A tryptophan in a loop of the target, a DUF192 domain-containing protein from Synechococcales, marks the site for a 74-residue minibinder. All structures and binding effects here come from computation, not from laboratory measurement.

Target sequence: MDVSPPQPQQLPLEAQWCVRDDTCVLLEVADQPEEQRLGLMQRPALPPLRGMWFPFKPARPLRFWMLNTIAPLDMVFVHQGEVIAIEADVPICPAMPCKSFGPMADADGVIELRAGEAKRLGVGVGNAVVIETIQSVTPSNDASE

Starting binder: RSAKEIIQLMKDNFKDYELIDVEPYTFGASVSFKYKGKLMYLVIEAYGLKLYVDPKNAELGEKFFKKLKKLVAQ

The predicted pose of the binder on its target:
Amino acid sequence: MDVSPPQPQQLPLEAQWCVRDDTCVLLEVADQPEEQRLGLMQRPALPPLRGMWFPFKPARPLRFWMLNTIAPLDMVFVHQGEVIAIEADVPICPAMPCKSFGPMADADGVIELRAGEAKRLGVGVGNAVVIETIQSVTPSNDASE
Amino acid sequence: RSAKEIIQLMKDNFKDYELIDVEPYTFGASVSFKYKGKLMYLVIEAYGLKLYVDPKNAELGEKFFKKLKKLVAQ
Repeated sequence: MDVSPPQPQQLPLEAQWCVRDDTCVLLEVADQPEEQRLGLMQRPALPPLRGMWFPFKPARPLRFWMLNTIAPLDMVFVHQGEVIAIEADVPICPAMPCKSFGPMADADGVIELRAGEAKRLGVGVGNAVVIETIQSVTPSNDASE
Repeated sequence: RSAKEIIQLMKDNFKDYELIDVEPYTFGASVSFKYKGKLMYLVIEAYGLKLYVDPKNAELGEKFFKKLKKLVAQ
């Protein structure tokens, strides 16, 4: 049995989502399967205007959960450049069993934010989501292999 | 092996096994069950299995998990 929590991951800030012209969320991008499985596990609450973007192809119903997660989160489900559902203030799962969260509809991505951030930013169902690639902040961490 | 196949192996190969719930998620499934009357939870993902059990039942869980891993391997 391996029930130890994983080591947290820290991914480069490689994308942004501007919820309006003067307000942009900087995003870590989890686009590899292991990055997506780990997500924000063992991470303290993110700062404001920070998140993690999880792209998925093809689109399908996505079910996210809070196993090994130590801070509550908002989950913003995205399809075709639009917010289709928000799970706000999702609590941590301190012990099994863990619930999963998400709409029954197809989604092609999820943005995870600190709990309460979606409300603070005024994000709602139907809002536009344009994920823009950005240059990582200098100095870049060149330890990737 | 898919989560469905592993759940079927558990049903077919373990006496005193009782399925309680299956919670699917994007990377696999969580299976809640009783074995010999004790609550256990199996997380099934493409790259592995993890068994969660109350520490007071750790020995029983280890026996269950060891047998299950052998069945999944062949």

That tryptophan, Trp65, meets the binder's Tyr25, Ser30 and Val43. The site also includes the target's N-terminus, Arg37, Phe56, Arg63 and the loop from Met96 to Ser100. Below, mutated residues are always the binder's, and the residues they touch are the target's. Each design is built on and compared with the working design, the best so far.

## Design 1

Pro24 hydrogen-bonds through its backbone to Ser100, Ala29 has no steady contact, and Phe65 packs on Met1. Does Pro24Glu + Ala29Val + Phe65Leu favour or disfavour binding?

It is predicted to do neither, so the starting binder stays. Glu24 only grazes Arg63, Val29 finds no partner, and Leu65 still covers Met1, suggesting that another hydrophobic side chain can serve there.

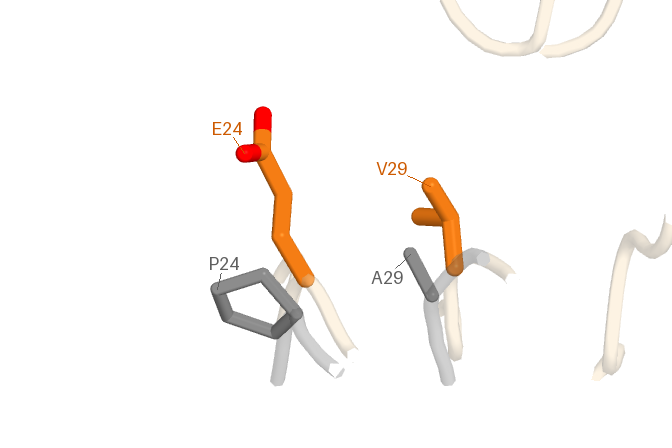
Pro24Glu and Ala29Val, with no target residue near enough to draw; close-ups show old side chains gray, new ones orange and target residues blue. These views use one predicted model apiece and draw its polar contacts as dashes; only those that persist from model to model count as bonds in the text.

## Design 2

Pro24 bonds to Ser100, Tyr41 rests on Met96 and Pro97, and Leu68 has no steady contact. Is binding lower or higher after Pro24Glu + Tyr41His + Leu68Ile?

Higher, by prediction, and this becomes the working design. Glu24 and His41 keep the old contacts, and Ile68 makes none. Elsewhere, binder Lys50 gains Val3, Phe65 gains Asp2, and Leu51 forms a backbone hydrogen bond with Met1. A better-seated target N-terminus may explain the gain, though no single mutation can be credited.

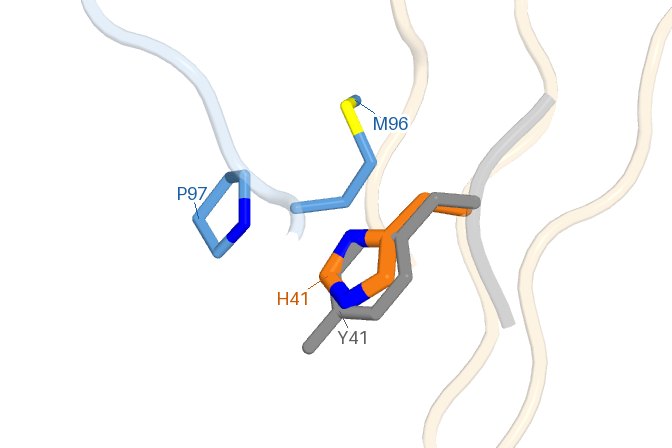
Tyr41His beside target Met96 and Pro97.

## Design 3

Glu45 grazes Arg37 and Trp65, Leu49 grazes Asp2, and Leu51 packs on and bonds to Met1. Would you expect Glu45Pro + Leu49His + Leu51Asn to help engagement?

No, it should hinder it greatly, and no reliable complex is predicted. Proline may disrupt the third strand, while asparagine offers Met1 little hydrophobic surface.

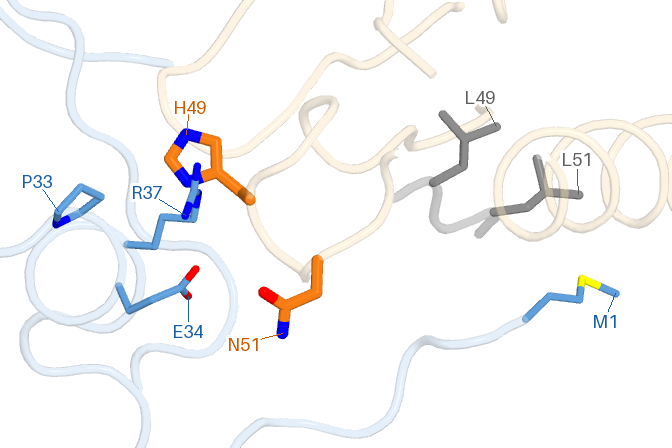
Leu51Asn and Leu49His on the earlier pose, with target Met1, Glu34 and Arg37.

## Design 4

Glu23 hydrogen-bonds to Ser100, Lys50 lies against Asp2 and Val3, and Glu62 brushes Met1. Will Glu23Asp + Lys50Leu + Glu62Arg bind worse?

Yes, far worse in the model. Asp23 and Leu50 lose steady contact, while Arg62 still brushes Met1. Binder Leu51's backbone bond and Lys69's salt bridge to Asp2 also go. Aspartate may be too short for Ser100, and leucine cannot complement Asp2's charge.

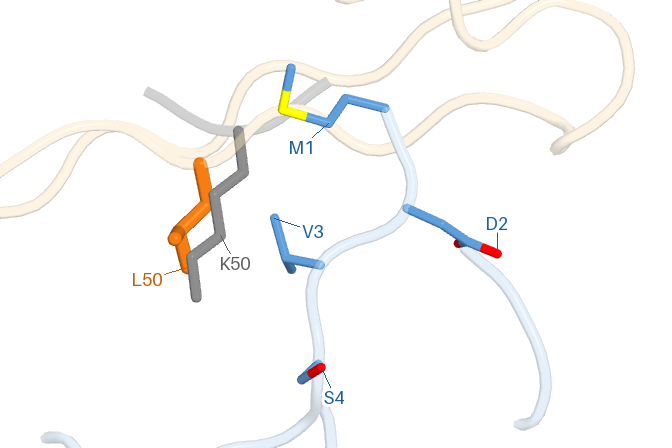
Lys50Leu beside target Met1 to Ser4.

## Design 5

Leu51 and Phe65 pack on Met1, Phe65 also meets Asp2, and Glu62 brushes Met1. Is Leu51Asn + Glu62Lys + Phe65Pro expected to increase affinity?

No; a large decrease is expected. None of the new residues holds the target, and binder Lys50 and Lys69 release Asp2, although Tyr25 gains Cys98. Met1 probably loses its hydrophobic cradle, and proline may distort the second helix.

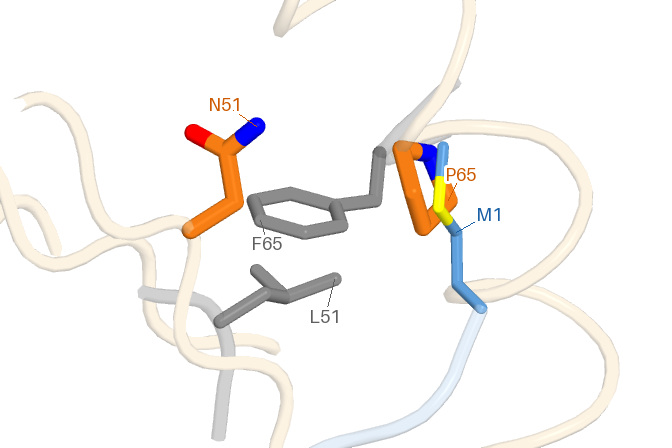
Leu51Asn and Phe65Pro near target Met1, with the old binder laid onto the new pose.

## Design 6

Tyr25 packs on Arg63 and Trp65, Glu45 grazes Arg37 and Trp65, and Tyr52 spans Val3 and Met96. Does Tyr25Phe + Glu45Asp + Tyr52Met favour or disfavour binding?

It strongly disfavours predicted binding, leaving no trustworthy pose. These modest-looking changes remove two hydroxyls and a ring and shorten an acid; any of those losses could matter.

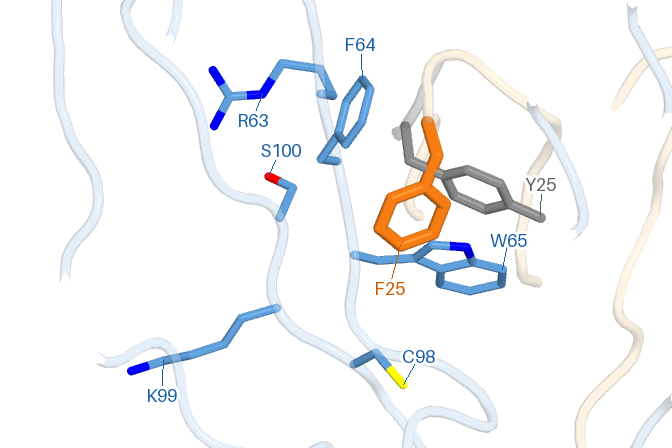
Tyr25Phe beside target Arg63, Trp65, Cys98 and Ser100.

## Design 7

Phe27 lies against Gln36, Arg37 and Phe56, Leu51 holds Met1, and Tyr52 spans Val3 and Met96. Is binding lower or higher after Phe27Leu + Leu51Tyr + Tyr52Ala?

Much lower, by prediction, with no dependable pose. Two aromatic contact surfaces are removed, and tyrosine may crowd Met1.

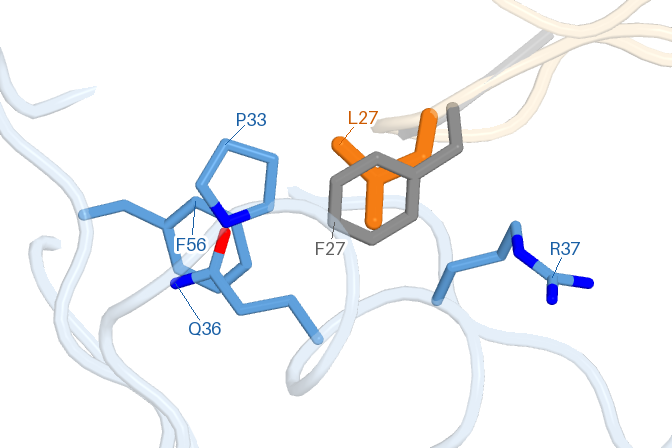
Phe27Leu beside target Gln36, Arg37 and Phe56.

## Design 8

Ser30 only grazes Trp65 and Met96, as Tyr47 does Glu34 and Arg37, and Ala58 does Met1. Would you expect Ser30Thr + Tyr47Thr + Ala58Glu to help engagement?

Yes, it is predicted to help, and this becomes the working design. Thr30 packs on Met96 and Thr47 on Arg37, while Glu58 remains marginal. Binder Phe27 adds Phe64, and Glu62 settles against Met1. Threonine's extra methyl may fill a gap at 30, and its compactness may suit 47, but neither is tested alone.

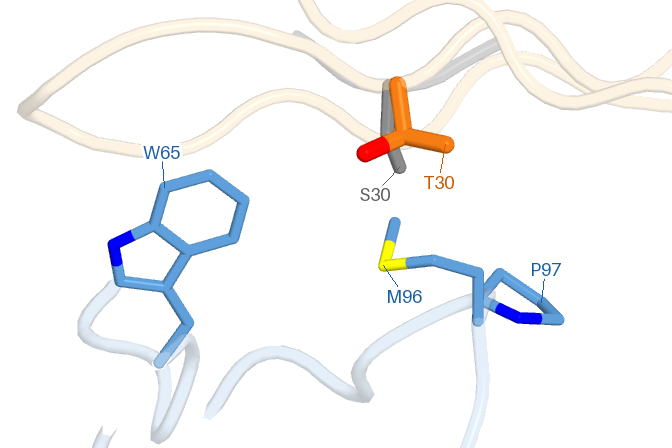
Ser30Thr beside target Trp65, Met96 and Pro97.

## Design 9

His41 rests on Met96 and Pro97, Thr47 packs on Arg37, and Lys69 pairs with Asp2. Will His41Tyr + Thr47Ser + Lys69Glu bind worse?

Yes, worse by prediction. Tyr41 keeps both partners, but Ser47 only skims Arg37 and Glu69 loses the salt bridge. Binder Tyr25 trades Cys98 and Ser100 for Arg63, among other shifts. The charge reversal near Asp2 and the missing methyl at 47 are plausible causes.

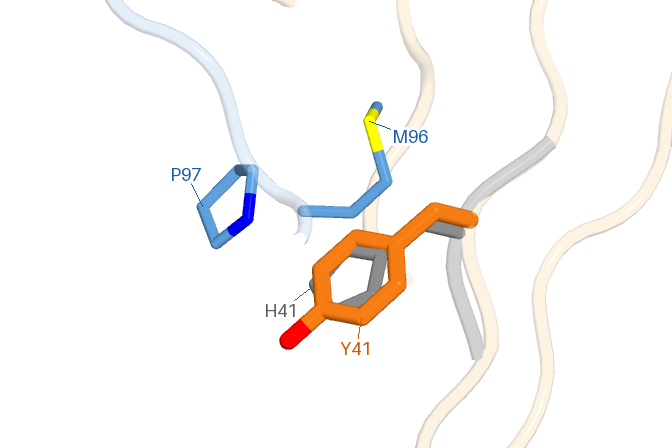
His41Tyr beside target Met96 and Pro97.

## Design 10

Thr26 packs on Phe56 and hydrogen-bonds to Arg63's backbone, Leu51 holds Met1, and Gly61 grazes it. Is Thr26Ser + Leu51Arg + Gly61Ser expected to increase affinity?

No; a steep decrease is expected, and no convincing pose emerges. Ser26 keeps a hydroxyl but lacks a methyl that may suit Phe56, and arginine brings charge to Met1's hydrophobic surroundings.

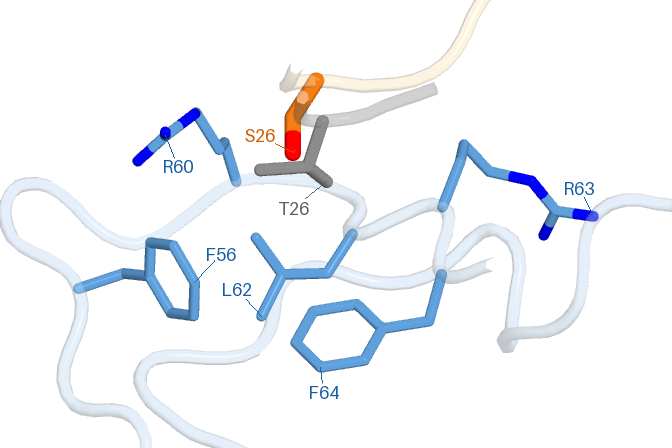
Thr26Ser on the earlier pose, with target Phe56, Arg63 and Phe64.

## Design 11

Glu23 bonds to Ser100, Phe27 touches Gln36, Arg37, Phe56 and Phe64, and Phe65 covers Met1 and Asp2. Does Glu23Gln + Phe27Gln + Phe65Arg favour or disfavour binding?

It heavily disfavours modelled binding, and the binder cannot be placed reliably. Replacing two aromatic rings with polar groups probably weakens packing in separate parts of the site.

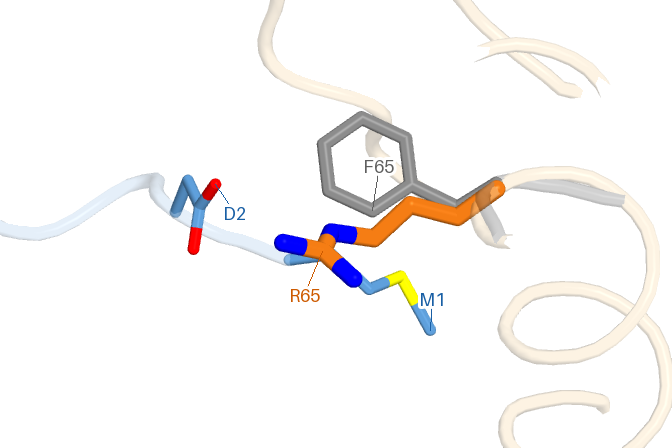
Phe65Arg on the earlier pose, with target Met1 and Asp2.

## Design 12

Glu23 bonds to Ser100, Lys50 lies on Asp2 and Val3 near the like-charged Arg37, and Tyr52 spans Val3 and Met96. Is binding lower or higher after Glu23Leu + Lys50Arg + Tyr52Phe?

Far lower, in the prediction. Leu23, lacking a polar tip, packs on Pro97 instead. Arg50 keeps only Val3, and Phe52 only Met96. Binder Val53 releases Met1, and Phe65 and Lys69 release Asp2, suggesting a looser grip on the N-terminus.

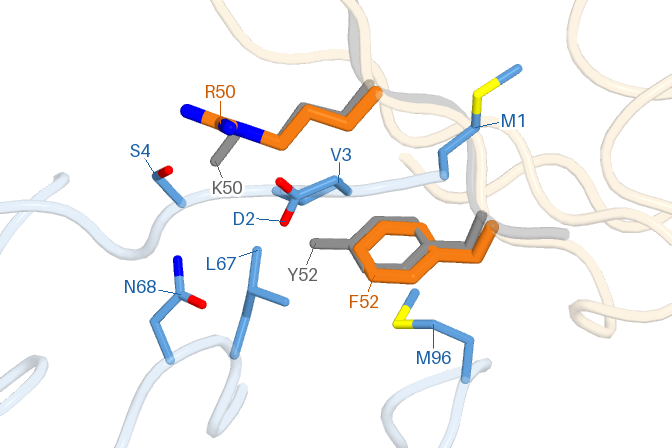
Lys50Arg and Tyr52Phe with target Asp2, Val3 and Met96.

## Design 13

His41 rests on Met96 and Pro97, Lys50 on Asp2 and Val3, and Phe65 on Met1 and Asp2. Would you expect His41Tyr + Lys50Thr + Phe65Leu to help engagement?

No, it is predicted to hinder it. Tyr41 keeps its partners, but Thr50 holds only Val3 and Leu65 hardly reaches Met1. Binder Leu51's backbone bond and Lys69's salt bridge disappear. Since Leu65 is tolerated in design 1, its effect may depend on its neighbours.

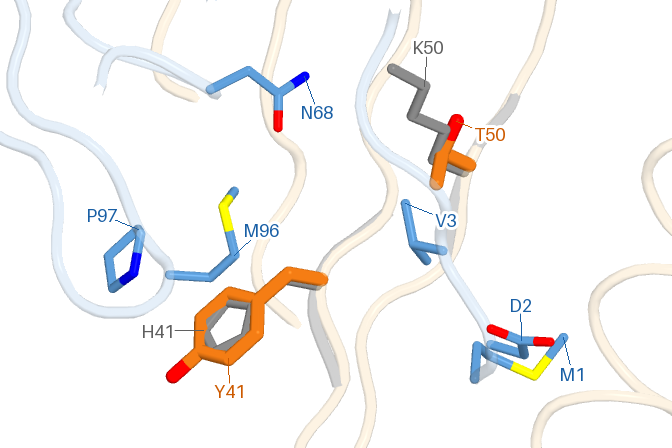
Lys50Thr and His41Tyr with target Asp2, Val3, Met96 and Pro97.

## Design 14

Thr26 meets Phe56 and Arg63, Leu49 grazes Asp2, and Tyr52 spans Val3 and Met96. Will Thr26Leu + Leu49Thr + Tyr52Asp bind worse?

Yes, much worse by prediction, without a credible pose. Leu26 has no hydroxyl for Arg63's backbone, and Asp52 would put a charge between hydrophobic partners.

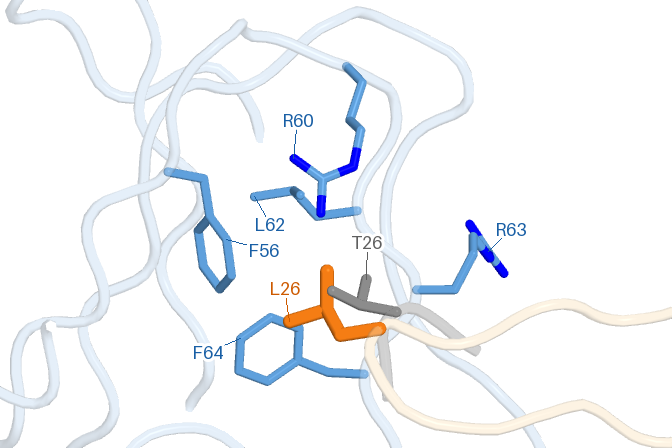
Thr26Leu beside target Phe56, Arg63 and Phe64.

## Design 15

Thr47 packs on Arg37, Leu51 holds Met1, and Phe65 covers Met1 and Asp2. Is Thr47Ile + Leu51Ile + Phe65Trp expected to increase affinity?

No; a large drop is expected. Ile47 and Ile51 still pack on their partners, but the backbone bond to Met1 is gone and the new tryptophan only skims it. Binder Lys50 loses Asp2, and Glu62 loses Met1. Shape appears to matter here as well as hydrophobicity.

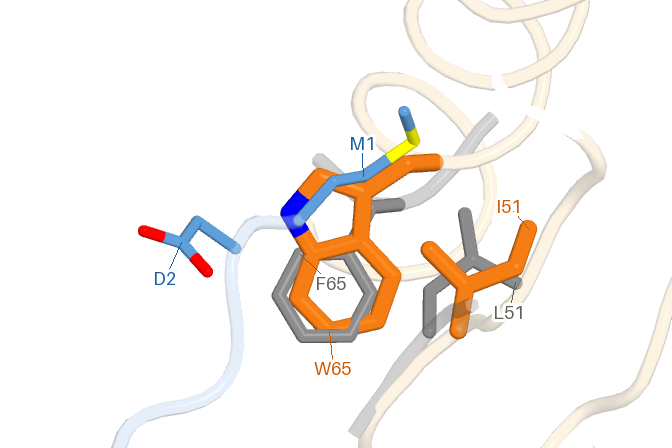
Leu51Ile and Phe65Trp beside target Met1 and Asp2.

## Design 16

Glu24 grazes Arg63 and Ser100, Lys50 lies on Asp2 and Val3, and Glu58 brushes Met1. Does Glu24Trp + Lys50Arg + Glu58Gln favour or disfavour binding?

It disfavours predicted binding. Trp24 gains a backbone bond to Ser100 and Gln58 stays marginal, but Arg50 keeps only Val3. Binder Phe27 loses Phe64, and Phe65 and Lys69 lose Asp2. As in design 12, positive charge at 50 seems insufficient; arginine's broader tip may fit poorly.

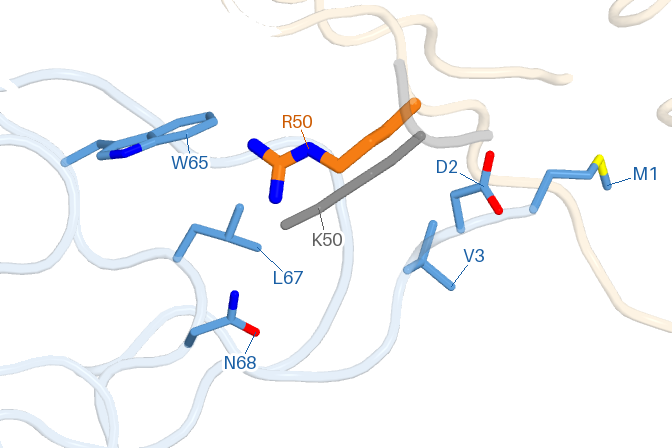
Lys50Arg beside target Asp2, Val3 and Trp65.

## Design 17

Glu23 bonds to Ser100, His41 rests on Met96 and Pro97, and Leu51 holds Met1. Is binding lower or higher after Glu23Thr + His41Tyr + Leu51Ile?

Predicted binding is far lower. Thr23 scarcely reaches Ser100, Tyr41 keeps its contacts, and Ile51 again packs without the backbone bond. Binder Thr47 loses Arg37, and Lys50 loses Asp2. Shortening 23 and moving the branch point at 51 may both cost hydrogen bonds.

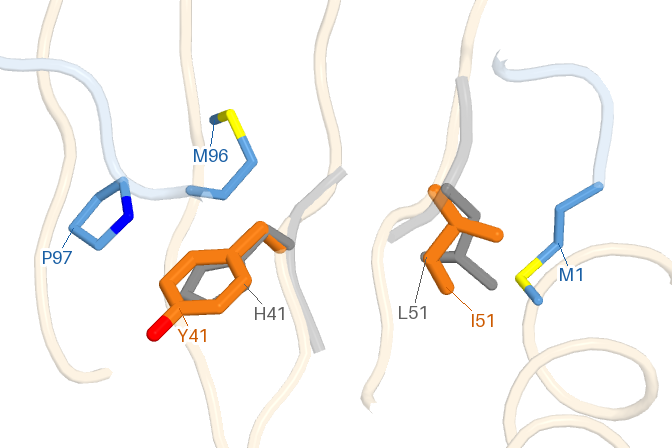
His41Tyr and Leu51Ile with target Met1, Met96 and Pro97.

## Design 18

Thr26 meets Phe56 and Arg63, Leu49 grazes Asp2, and Lys69 pairs with Asp2. Would you expect Thr26Lys + Leu49Lys + Lys69Val to help engagement?

No, it should hinder it severely; the predicted pose is unreliable. Lys26 would bring a long, positive side chain near Arg63, and Val69 cannot form a salt bridge.

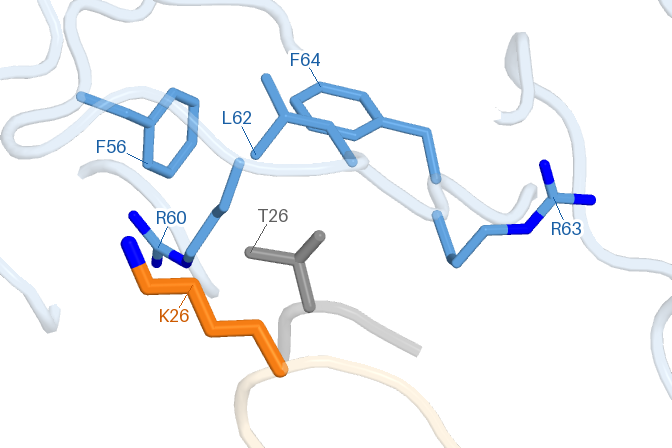
Thr26Lys on the earlier pose, with target Phe56, Arg60 and Arg63.

## What the target wants

Design 8 is the best overall, carrying Pro24Glu + Ser30Thr + Tyr41His + Tyr47Thr + Ala58Glu + Leu68Ile. Its interface is confidently modelled, and its predicted binding far exceeds the starting binder's.

Final binder: RSAKEIIQLMKDNFKDYELIDVEEYTFGATVSFKYKGKLMHLVIEATGLKLYVDPKNEELGEKFFKKIKKLVAQ

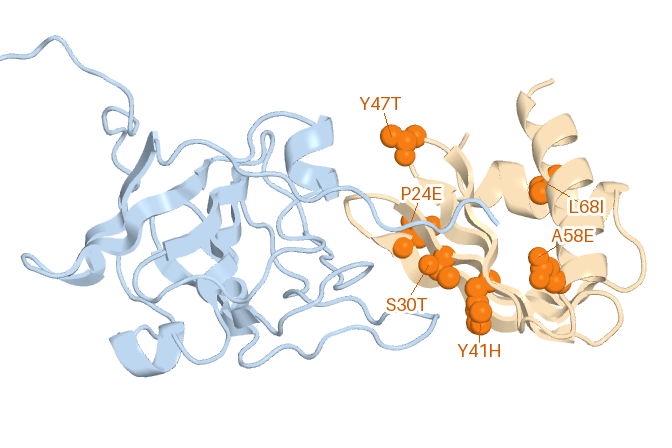
The final complex, with the target pale blue, the binder pale orange and changed side chains as orange spheres.

Because mutations come in threes, individual preferences remain inferences. At the target's N-terminus, the predictions favour binder Leu51, Val53 and Phe65 around Met1, with Leu51's backbone bond intact. They favour lysines at 50 and 69 for Asp2, and Tyr52 spanning Val3 and Met96.

Across the rest of the site, they favour Glu23 reaching Ser100, Tyr25 and Val43 on Trp65, Thr26 bonding to Arg63's backbone, and aromatic Phe27 against Phe56 and Phe64. Compact Thr30 and His41 suit Met96, while Thr47 packs on Arg37 and Glu45 pairs with its charge.

The predictions argue against proline at 45 or 65, polar replacements for the hydrophobic contacts, and an acid at 69. Even conservative swaps at 23, 26, 50, 51 and 52 appear only in designs with weaker predicted binding, so length and shape deserve as much care as chemical class.